# A nanobody against a Phycisphaerales Ryr domain protein

A tyrosine sits in a loop beside the helices of this binding site, with leucines, a phenylalanine and a glutamate for company. The target is a ryanodine receptor Ryr domain-containing protein from Phycisphaerales, possibly a single domain of it, and the binder is a nanobody.

Target sequence: MSRPRDVLPPDRLADAAEAALQAAVEFADHNNGAWVYPAALMGTPDQPDCLAPYTKWEIEQACEFLVRLGYIEKRAA

Starting nanobody: QVQLVESGGGLVQAGGSLRLSCAASGSISSKFIMGWYRQAPGKQRELVAAILSNGITLYADSVKGRFTISRDNAKNTVYLQMNSLKPGDTAVYYCNLLTLVGGELEVYWGQGTQVTVSS

Modelled complex:
């Protein structure tokens, strides 16, 4: 069995990146401006509905992409 | 294929205001993120503000409450209203666009506009 490269299609990556940013903003709005790394919300009670179409892996890819662009900062768990 | 043109920079005294504009030319998809970055001499480029295709906004902590990003969808133009400017806001400000072009995810940068805040 080959190991495919973990590549998110470009249109899916763009959608996931917007959802991740929206999730961070919505979280901050409901939590007194508190920052959260969006992938950390996946599978938690605080997960915003905008993340529902995505797997944790997809949101992790989106977050890493956003970090490379400087939109968000990666934080240690 | 997409070009970004920034305008509105200049010299302003501390406490003053400026409004930056960034117009995108060419075809862009309905899914896109526009933002503003800035770079001071000898420092890394940093995100200032971004606006999602659905209108949701994001701000760096250093500018929250002072800067406002907005968008005119009819003109494919994003604006950065900068109020209560401080000398630490001095930098070249760059417009950024993330969008799909021909099914490929593309990142575009403008050439930059200088903002100088004197004390």
């Amino acid at each position: 069995m080959s190991r495919p490269r973990d590549v998110l299609p470009p249109d899916r990556l763009a959608d996931a990146a917007e959802a991740a940013l929206q999730a961070a903003v919505e979280f901050a709005d409901h939590n007194n401006g508190a920052w959260v790394y969006p992938a950390a919300l996946m599978g938690t009670p605080d997960q915003p509905d905008c993340l529902a179409p995505y797997t944790k892996w997809e949101i992790e890819q989106a977050c890493e992409f956003l970090v490379r662009l400087g939109y968000i900062e990666k934080r240690a768990a | 294929q997409v070009q970004l043109v920034e305008s509105g920079g200049g010299l302003v005294q501390a406490g003053g205001s400026l409004r930056l504009s960034c117009a995108a030319s060419g075809s862009i998809s309905s899914k896109f993120i526009m933002g503003w970055y800035r770079q001071a001499p000898g420092k890394q480029r940093e995100l200032v503000a971004a606006i999602l295709s659905n209108g949701i906004t994001l701000y760096a902590d250093s500018v929250k409450g002072r800067f406002t990003i907005s968008r005119d969808n009819a003109k494919n133009t994003v604006y950065l209203q900068m109020n209560s400017l401080k000398p630490g806001d001095t930098a070249v400000y760059y417009c950024n666009l993330l969008t799909l072009v021909g099914g490929e995810l593309e990142v575009y940068w403008g050439q930059g506009t200088q903002v100088t805040v004197s004390s």

All structures and outcomes here come from a predictive model, and real binding may differ. Numbering is sequential along each chain and follows no antibody scheme. Residues belong to the binder unless marked as the target's.

At the start, I33, L47 and A50 surround target Y71, and N96 hydrogen-bonds to it. S53 hydrogen-bonds to target E18, while L98, L105 and V107 in CDR3 cover a hydrophobic patch formed by target L13, F65 and L69.

## The binder loops along the target helix

The first candidate, I56D with L100Y, is expected to reduce affinity relative to the start. I56 in CDR2 lies against target Q22 and V25, and L100 in CDR3 against target P10 and D11. The variant has no reliable placement, but a charge beside the target valine is a plausible cost.

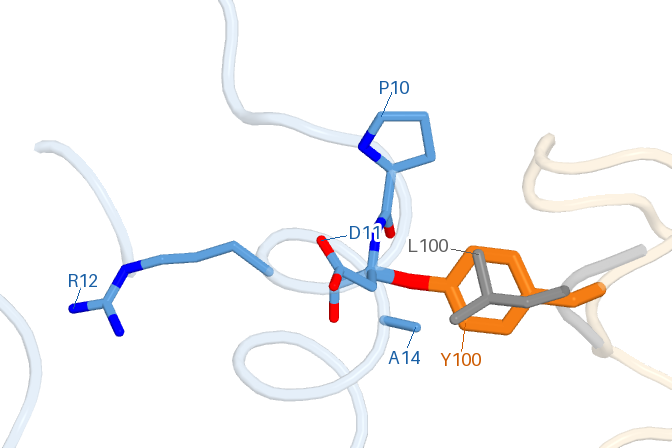
L100Y near target P10 and D11, with the old side chain gray, the new one orange and target residues blue. Only one of the repeated predictions is pictured each time, with dashes for its possible hydrogen bonds; the description keeps to bonds found in a majority of the models.

L52Y with G103K is expected to reduce affinity sharply. L52 in CDR2 nestles among target E18, L21 and Q22, whereas G103 in CDR3 only grazes target P10. The new contacts are uncertain, though tyrosine may be too large for the leucine's space. The starting design is retained.

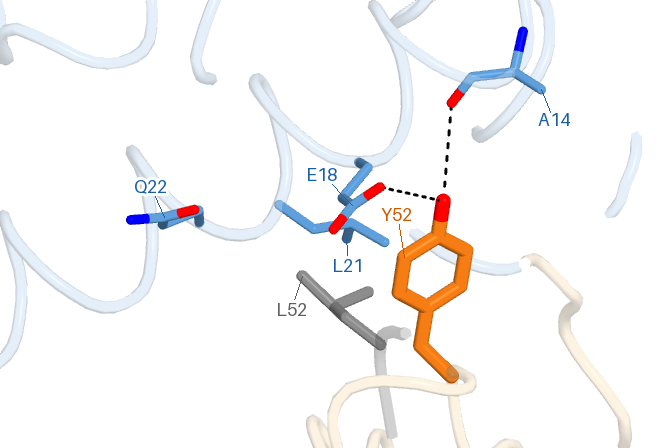
L52Y beside target E18, L21 and Q22.

Two CDR1 substitutions, F32Y and M34S, are expected to enhance affinity. F32 hardly reaches target E18, but Y32 rests on both target A14 and E18. Position 34 has no steady target contact before or after. I33 gains a backbone hydrogen bond to target E18, Y37 bonds to the backbone of target Y71, and L105 reaches target A14, while K31 loses its salt bridge to target D15.

The loop may sit better against the helix, although neither substitution is tested alone. Both are carried forward in the best design so far.

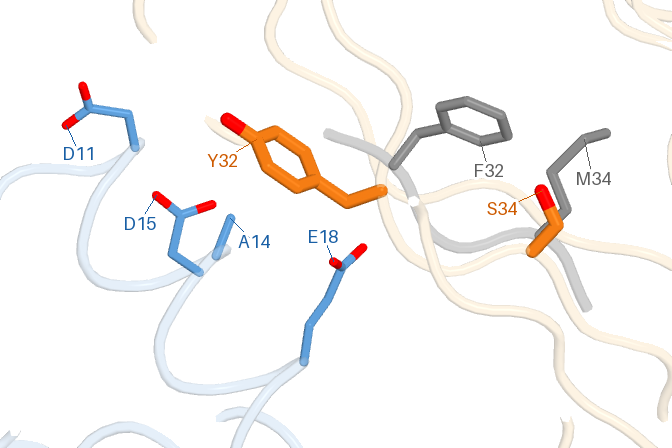
F32Y and M34S with target A14, D15 and E18.

For I33N with I56A, the expectation is greatly reduced affinity. I33 in CDR1 spans target E18, L21 and Y71, and I56 leans on target Q22. No dependable pose emerges, but a polar asparagine and a short alanine would both offer less hydrophobic surface.

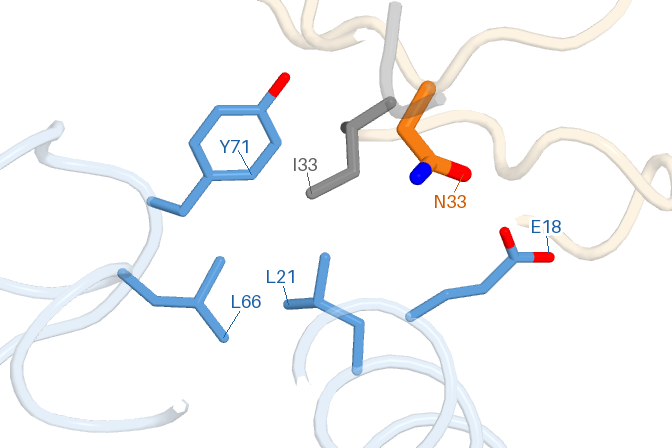
I33N among target E18, L21 and Y71.

## The hydrophobic patch and the target loop

Pairing L105F with V107N in CDR3 is expected to reduce affinity substantially. L105 fits among target P10, L13, A14 and F65, and V107 covers target L69. The variant's position is unresolved. Phenylalanine may crowd the first site, and asparagine may be too polar for the second.

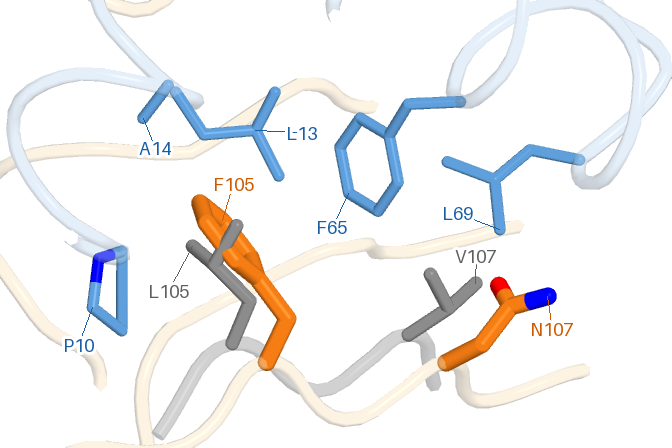
L105F and V107N with target L13, F65 and L69.

The candidate carrying G35F and L100I is expected to reduce affinity severely. G35 in CDR1 just brushes target Y71, as L100 now does target P10, and their replacements cannot be placed reliably. A ring in place of glycine might obstruct the space that the target tyrosine occupies.

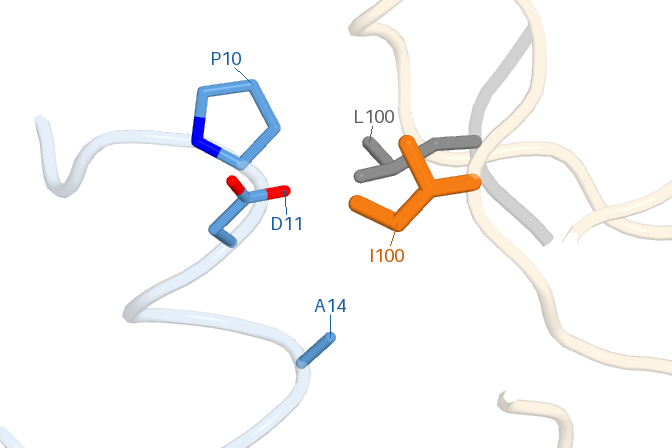
L100I near target P10, D11 and A14.

Together, Y32A, G35E and L58S are expected to reduce affinity by a wide margin. Y32 packs against target A14 and E18, and L58 in CDR2 against target V25. Shortening both while adding a charge near target Y71 offers several possible causes, with no trustworthy structure to separate them.

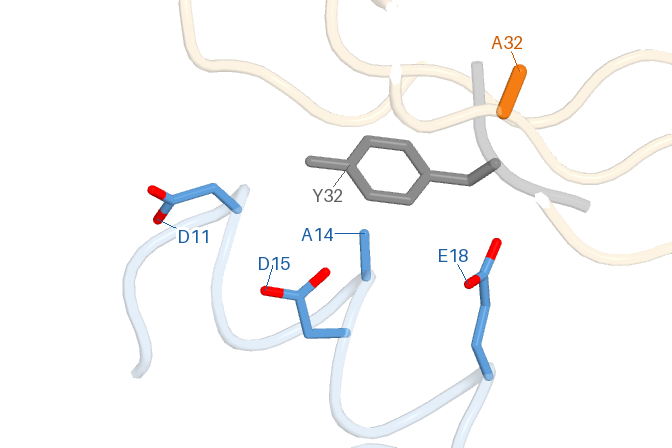
Y32A, overlaid on the earlier design's pose, near target A14 and E18.

With S53G and N96R, much reduced affinity is expected. In CDR2, G53 keeps the backbone hydrogen bond to target E18 but lacks the one made by the serine hydroxyl. In CDR3, R96 exchanges the asparagine's bond to target Y71 for one to the backbone of target L69, and lies against both residues.

The K31 salt bridge returns, yet Y32 loses its packing and I33 its backbone bond. The added contacts apparently cannot replace the original network.

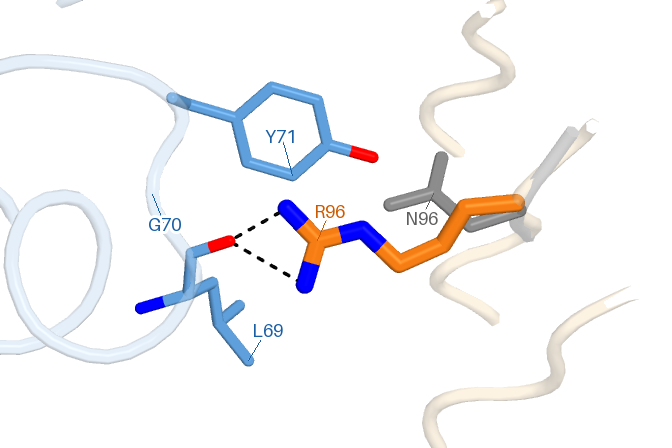
N96R beside target L69, G70 and Y71.

L58K combined with L98S is expected to reduce affinity steeply. L58 contacts target V25, and L98 covers target F65 and L69. The new arrangement is uncertain, but a small polar serine would probably leave that hydrophobic patch poorly covered. The F32Y and M34S variant remains the best design so far.

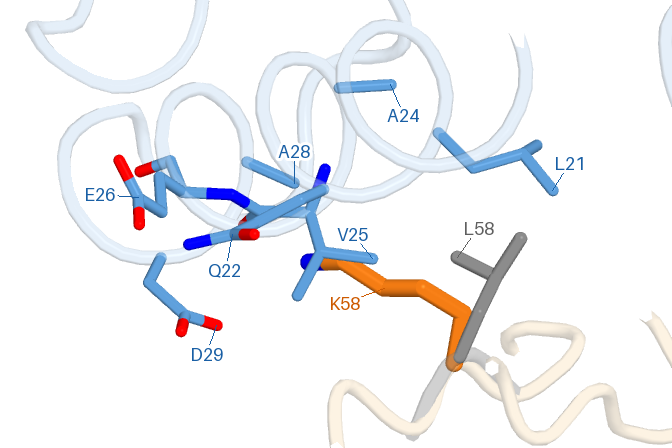
L58K, overlaid on the earlier design's pose, near target L21 and V25.

## The helix face and its borders

In CDR2, L52T and I56V are expected to enhance affinity greatly. L52 at this stage packs only against target E18, whereas T52 also reaches target L21. V56 keeps the isoleucine's contact with target Q22 and adds target V25. Y37 gives up its bond to the backbone of target Y71.

Both side chains shrink yet touch more of the helix, suggesting that compact, branched residues allow a closer fit. The pair joins the best design so far.

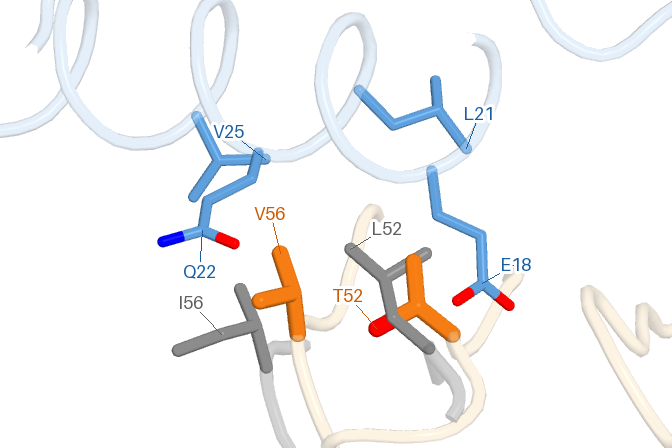
L52T and I56V against target E18, L21, Q22 and V25.

A candidate with Y32S, L58K and L100V is expected to reduce affinity. S32 loses the tyrosine's packing and only skims target E18, while I33 loses its backbone bond and L105 its contact with target P10. K58, like the leucine before it, makes only glancing contacts. V100 settles on target P10 and D11 and the K31 salt bridge returns, but these gains seem too small to compensate.

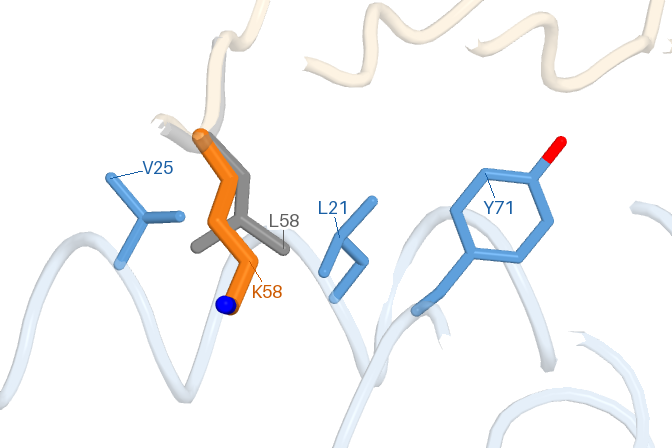
L58K with target L21, V25 and Y71.

Strongly reduced affinity is expected from A50Q, L100F and L105I. A50 in CDR2 sits directly against target Y71, L100 is peripheral, and L105 fills the space among target P10, L13, A14 and F65. With no reliable pose, crowding by glutamine and a poor fit of isoleucine's different branching remain guesses.

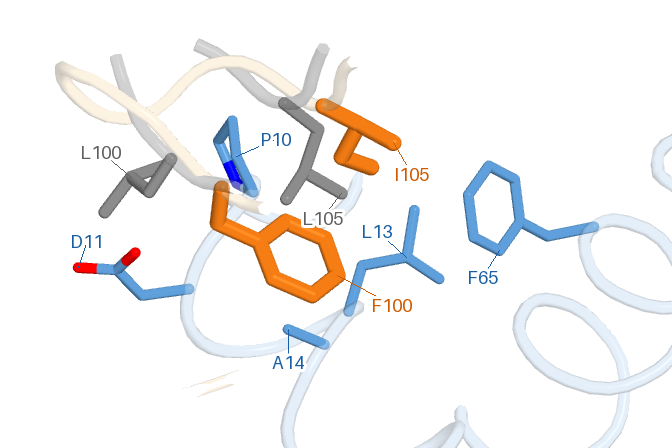
L105I and L100F near target P10, L13, A14 and F65.

Y32S, L98A and L100V are expected to reduce affinity heavily. A98 still touches target F65 but no longer reaches target L69. S32 again loses the ring's packing, and the I33 backbone bond disappears. L105 leaves target P10 and A14, although V100 meets target P10 and V107 gains target F65. The earlier candidate sharing Y32S and L100V fares less badly, which points toward L98A, though that candidate also carries L58K.

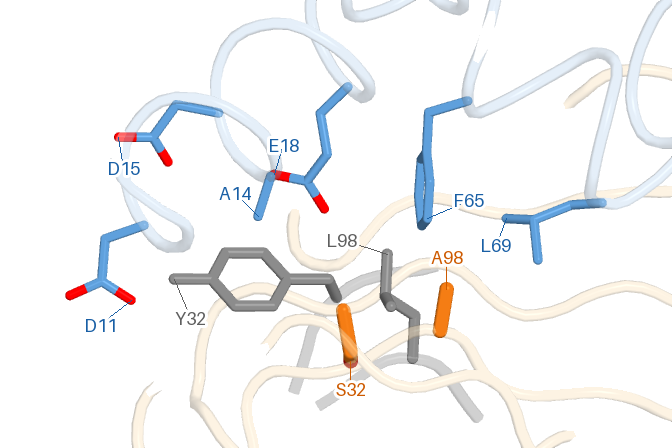
L98A and Y32S with target A14, E18, F65 and L69.

Introducing A50E and G103A is expected to reduce affinity sharply. A50 abuts target Y71, while G103 scarcely meets target P10. The variant cannot be positioned with confidence. Like glutamine, glutamate may be too long for position 50, and it would also bring a charge against the ring.

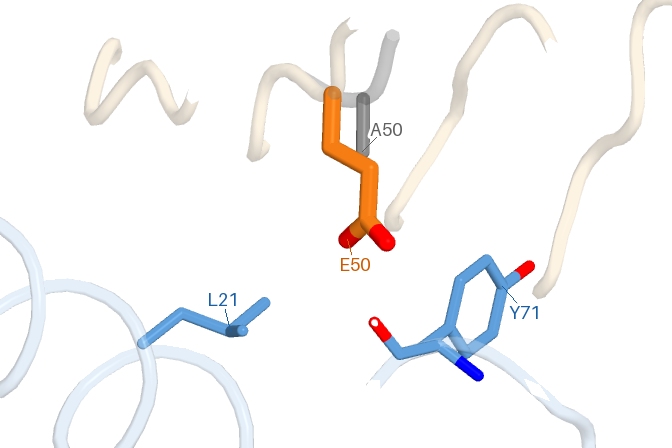
A50E beside target L21 and Y71.

For Y32N with S53L, affinity is expected to be greatly reduced. N32 makes a backbone hydrogen bond to target E18 in place of the tyrosine's packing. L53 loses the serine's backbone and side-chain bonds to that glutamate, and I33 loses its bond too. The K31 salt bridge reappears, so it again seems a poor exchange for the contacts around target E18.

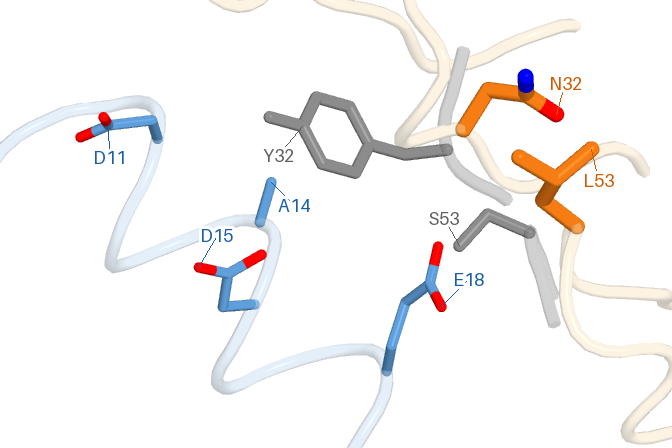
Y32N and S53L near target A14, D15 and E18.

## The rim around the target tyrosine

K31Q, L58K and V107F together are expected to enhance affinity. Where L58 only brushes target L21 and Y71, K58 hydrogen-bonds to the backbone of target Y71. F107 keeps the valine's contact with target L69 and extends to target Y71. Framework Y37 gains packing on target G70 and a bond to its backbone. Neither K31 nor Q31 has a steady contact here.

The target loop appears more fully enclosed. Since L58K also occurs in candidates with lower predicted affinity, any benefit from it may depend on its partners. All three substitutions enter the best design so far.

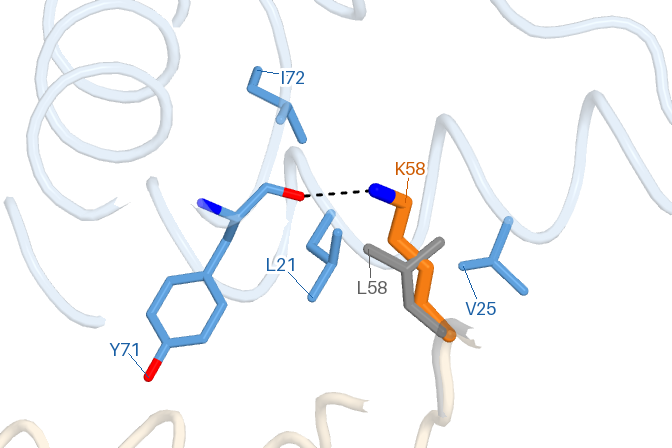
L58K near target V25, Y71 and I72.

V56L with K58P is expected to reduce affinity drastically. V56 rests on target Q22 and V25, and K58 bonds to the backbone of target Y71. The new contacts are unresolved, but proline cannot donate that bond and may distort the strand, while leucine adds bulk against the helix. Neither substitution is kept.

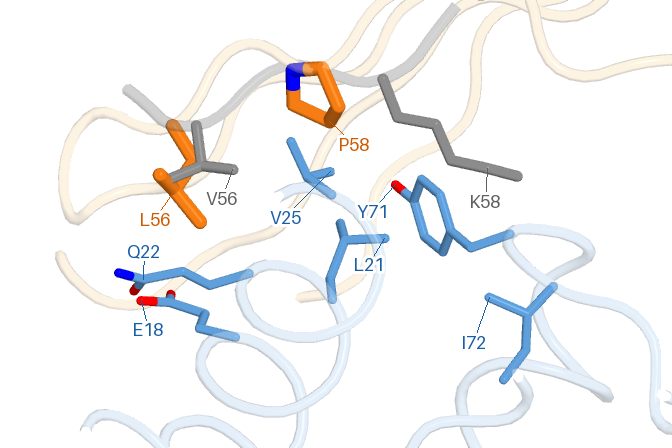
K58P and V56L with target Q22, V25 and Y71.

## The whole interface

The best design overall carries K31Q, F32Y, M34S, L52T, I56V, L58K and V107F. Its interface is modelled with confidence, and its predicted affinity is far above that of the start.

Final nanobody: QVQLVESGGGLVQAGGSLRLSCAASGSISSQYISGWYRQAPGKQRELVAAITSNGVTKYADSVKGRFTISRDNAKNTVYLQMNSLKPGDTAVYYCNLLTLVGGELEFYWGQGTQVTVSS

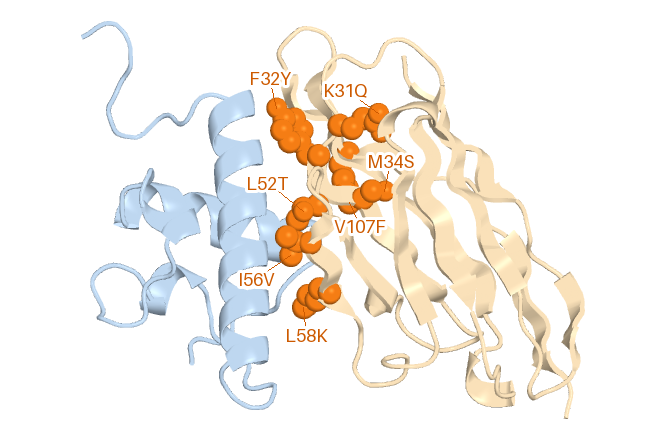
The final complex, with the target pale blue, the binder pale orange and side chains that differ from the start as orange spheres.

The predictions favor a binder that encloses target Y71, with hydrophobic I33, L47 and F107, small residues at 35 and 50, and a hydrogen bond from N96. Y37 and K58 supply bonds to the backbone of the same loop. On the helix, they favor holding target E18 through S53 and the I33 backbone, with aromatic Y32 and compact T52 and V56 alongside. Leucines at 98 and 105 suit the hydrophobic patch around target F65.

The predictions disfavor candidates that add bulk or charge at 35 or 50, put a large ring at 52, shorten 32 or 98, make 33 or 107 polar, or remove the hydroxyl at 53. A salt bridge to target D15 does not appear to make up for lost contacts at target E18. Because every candidate combines substitutions, these preferences for single positions remain inferences.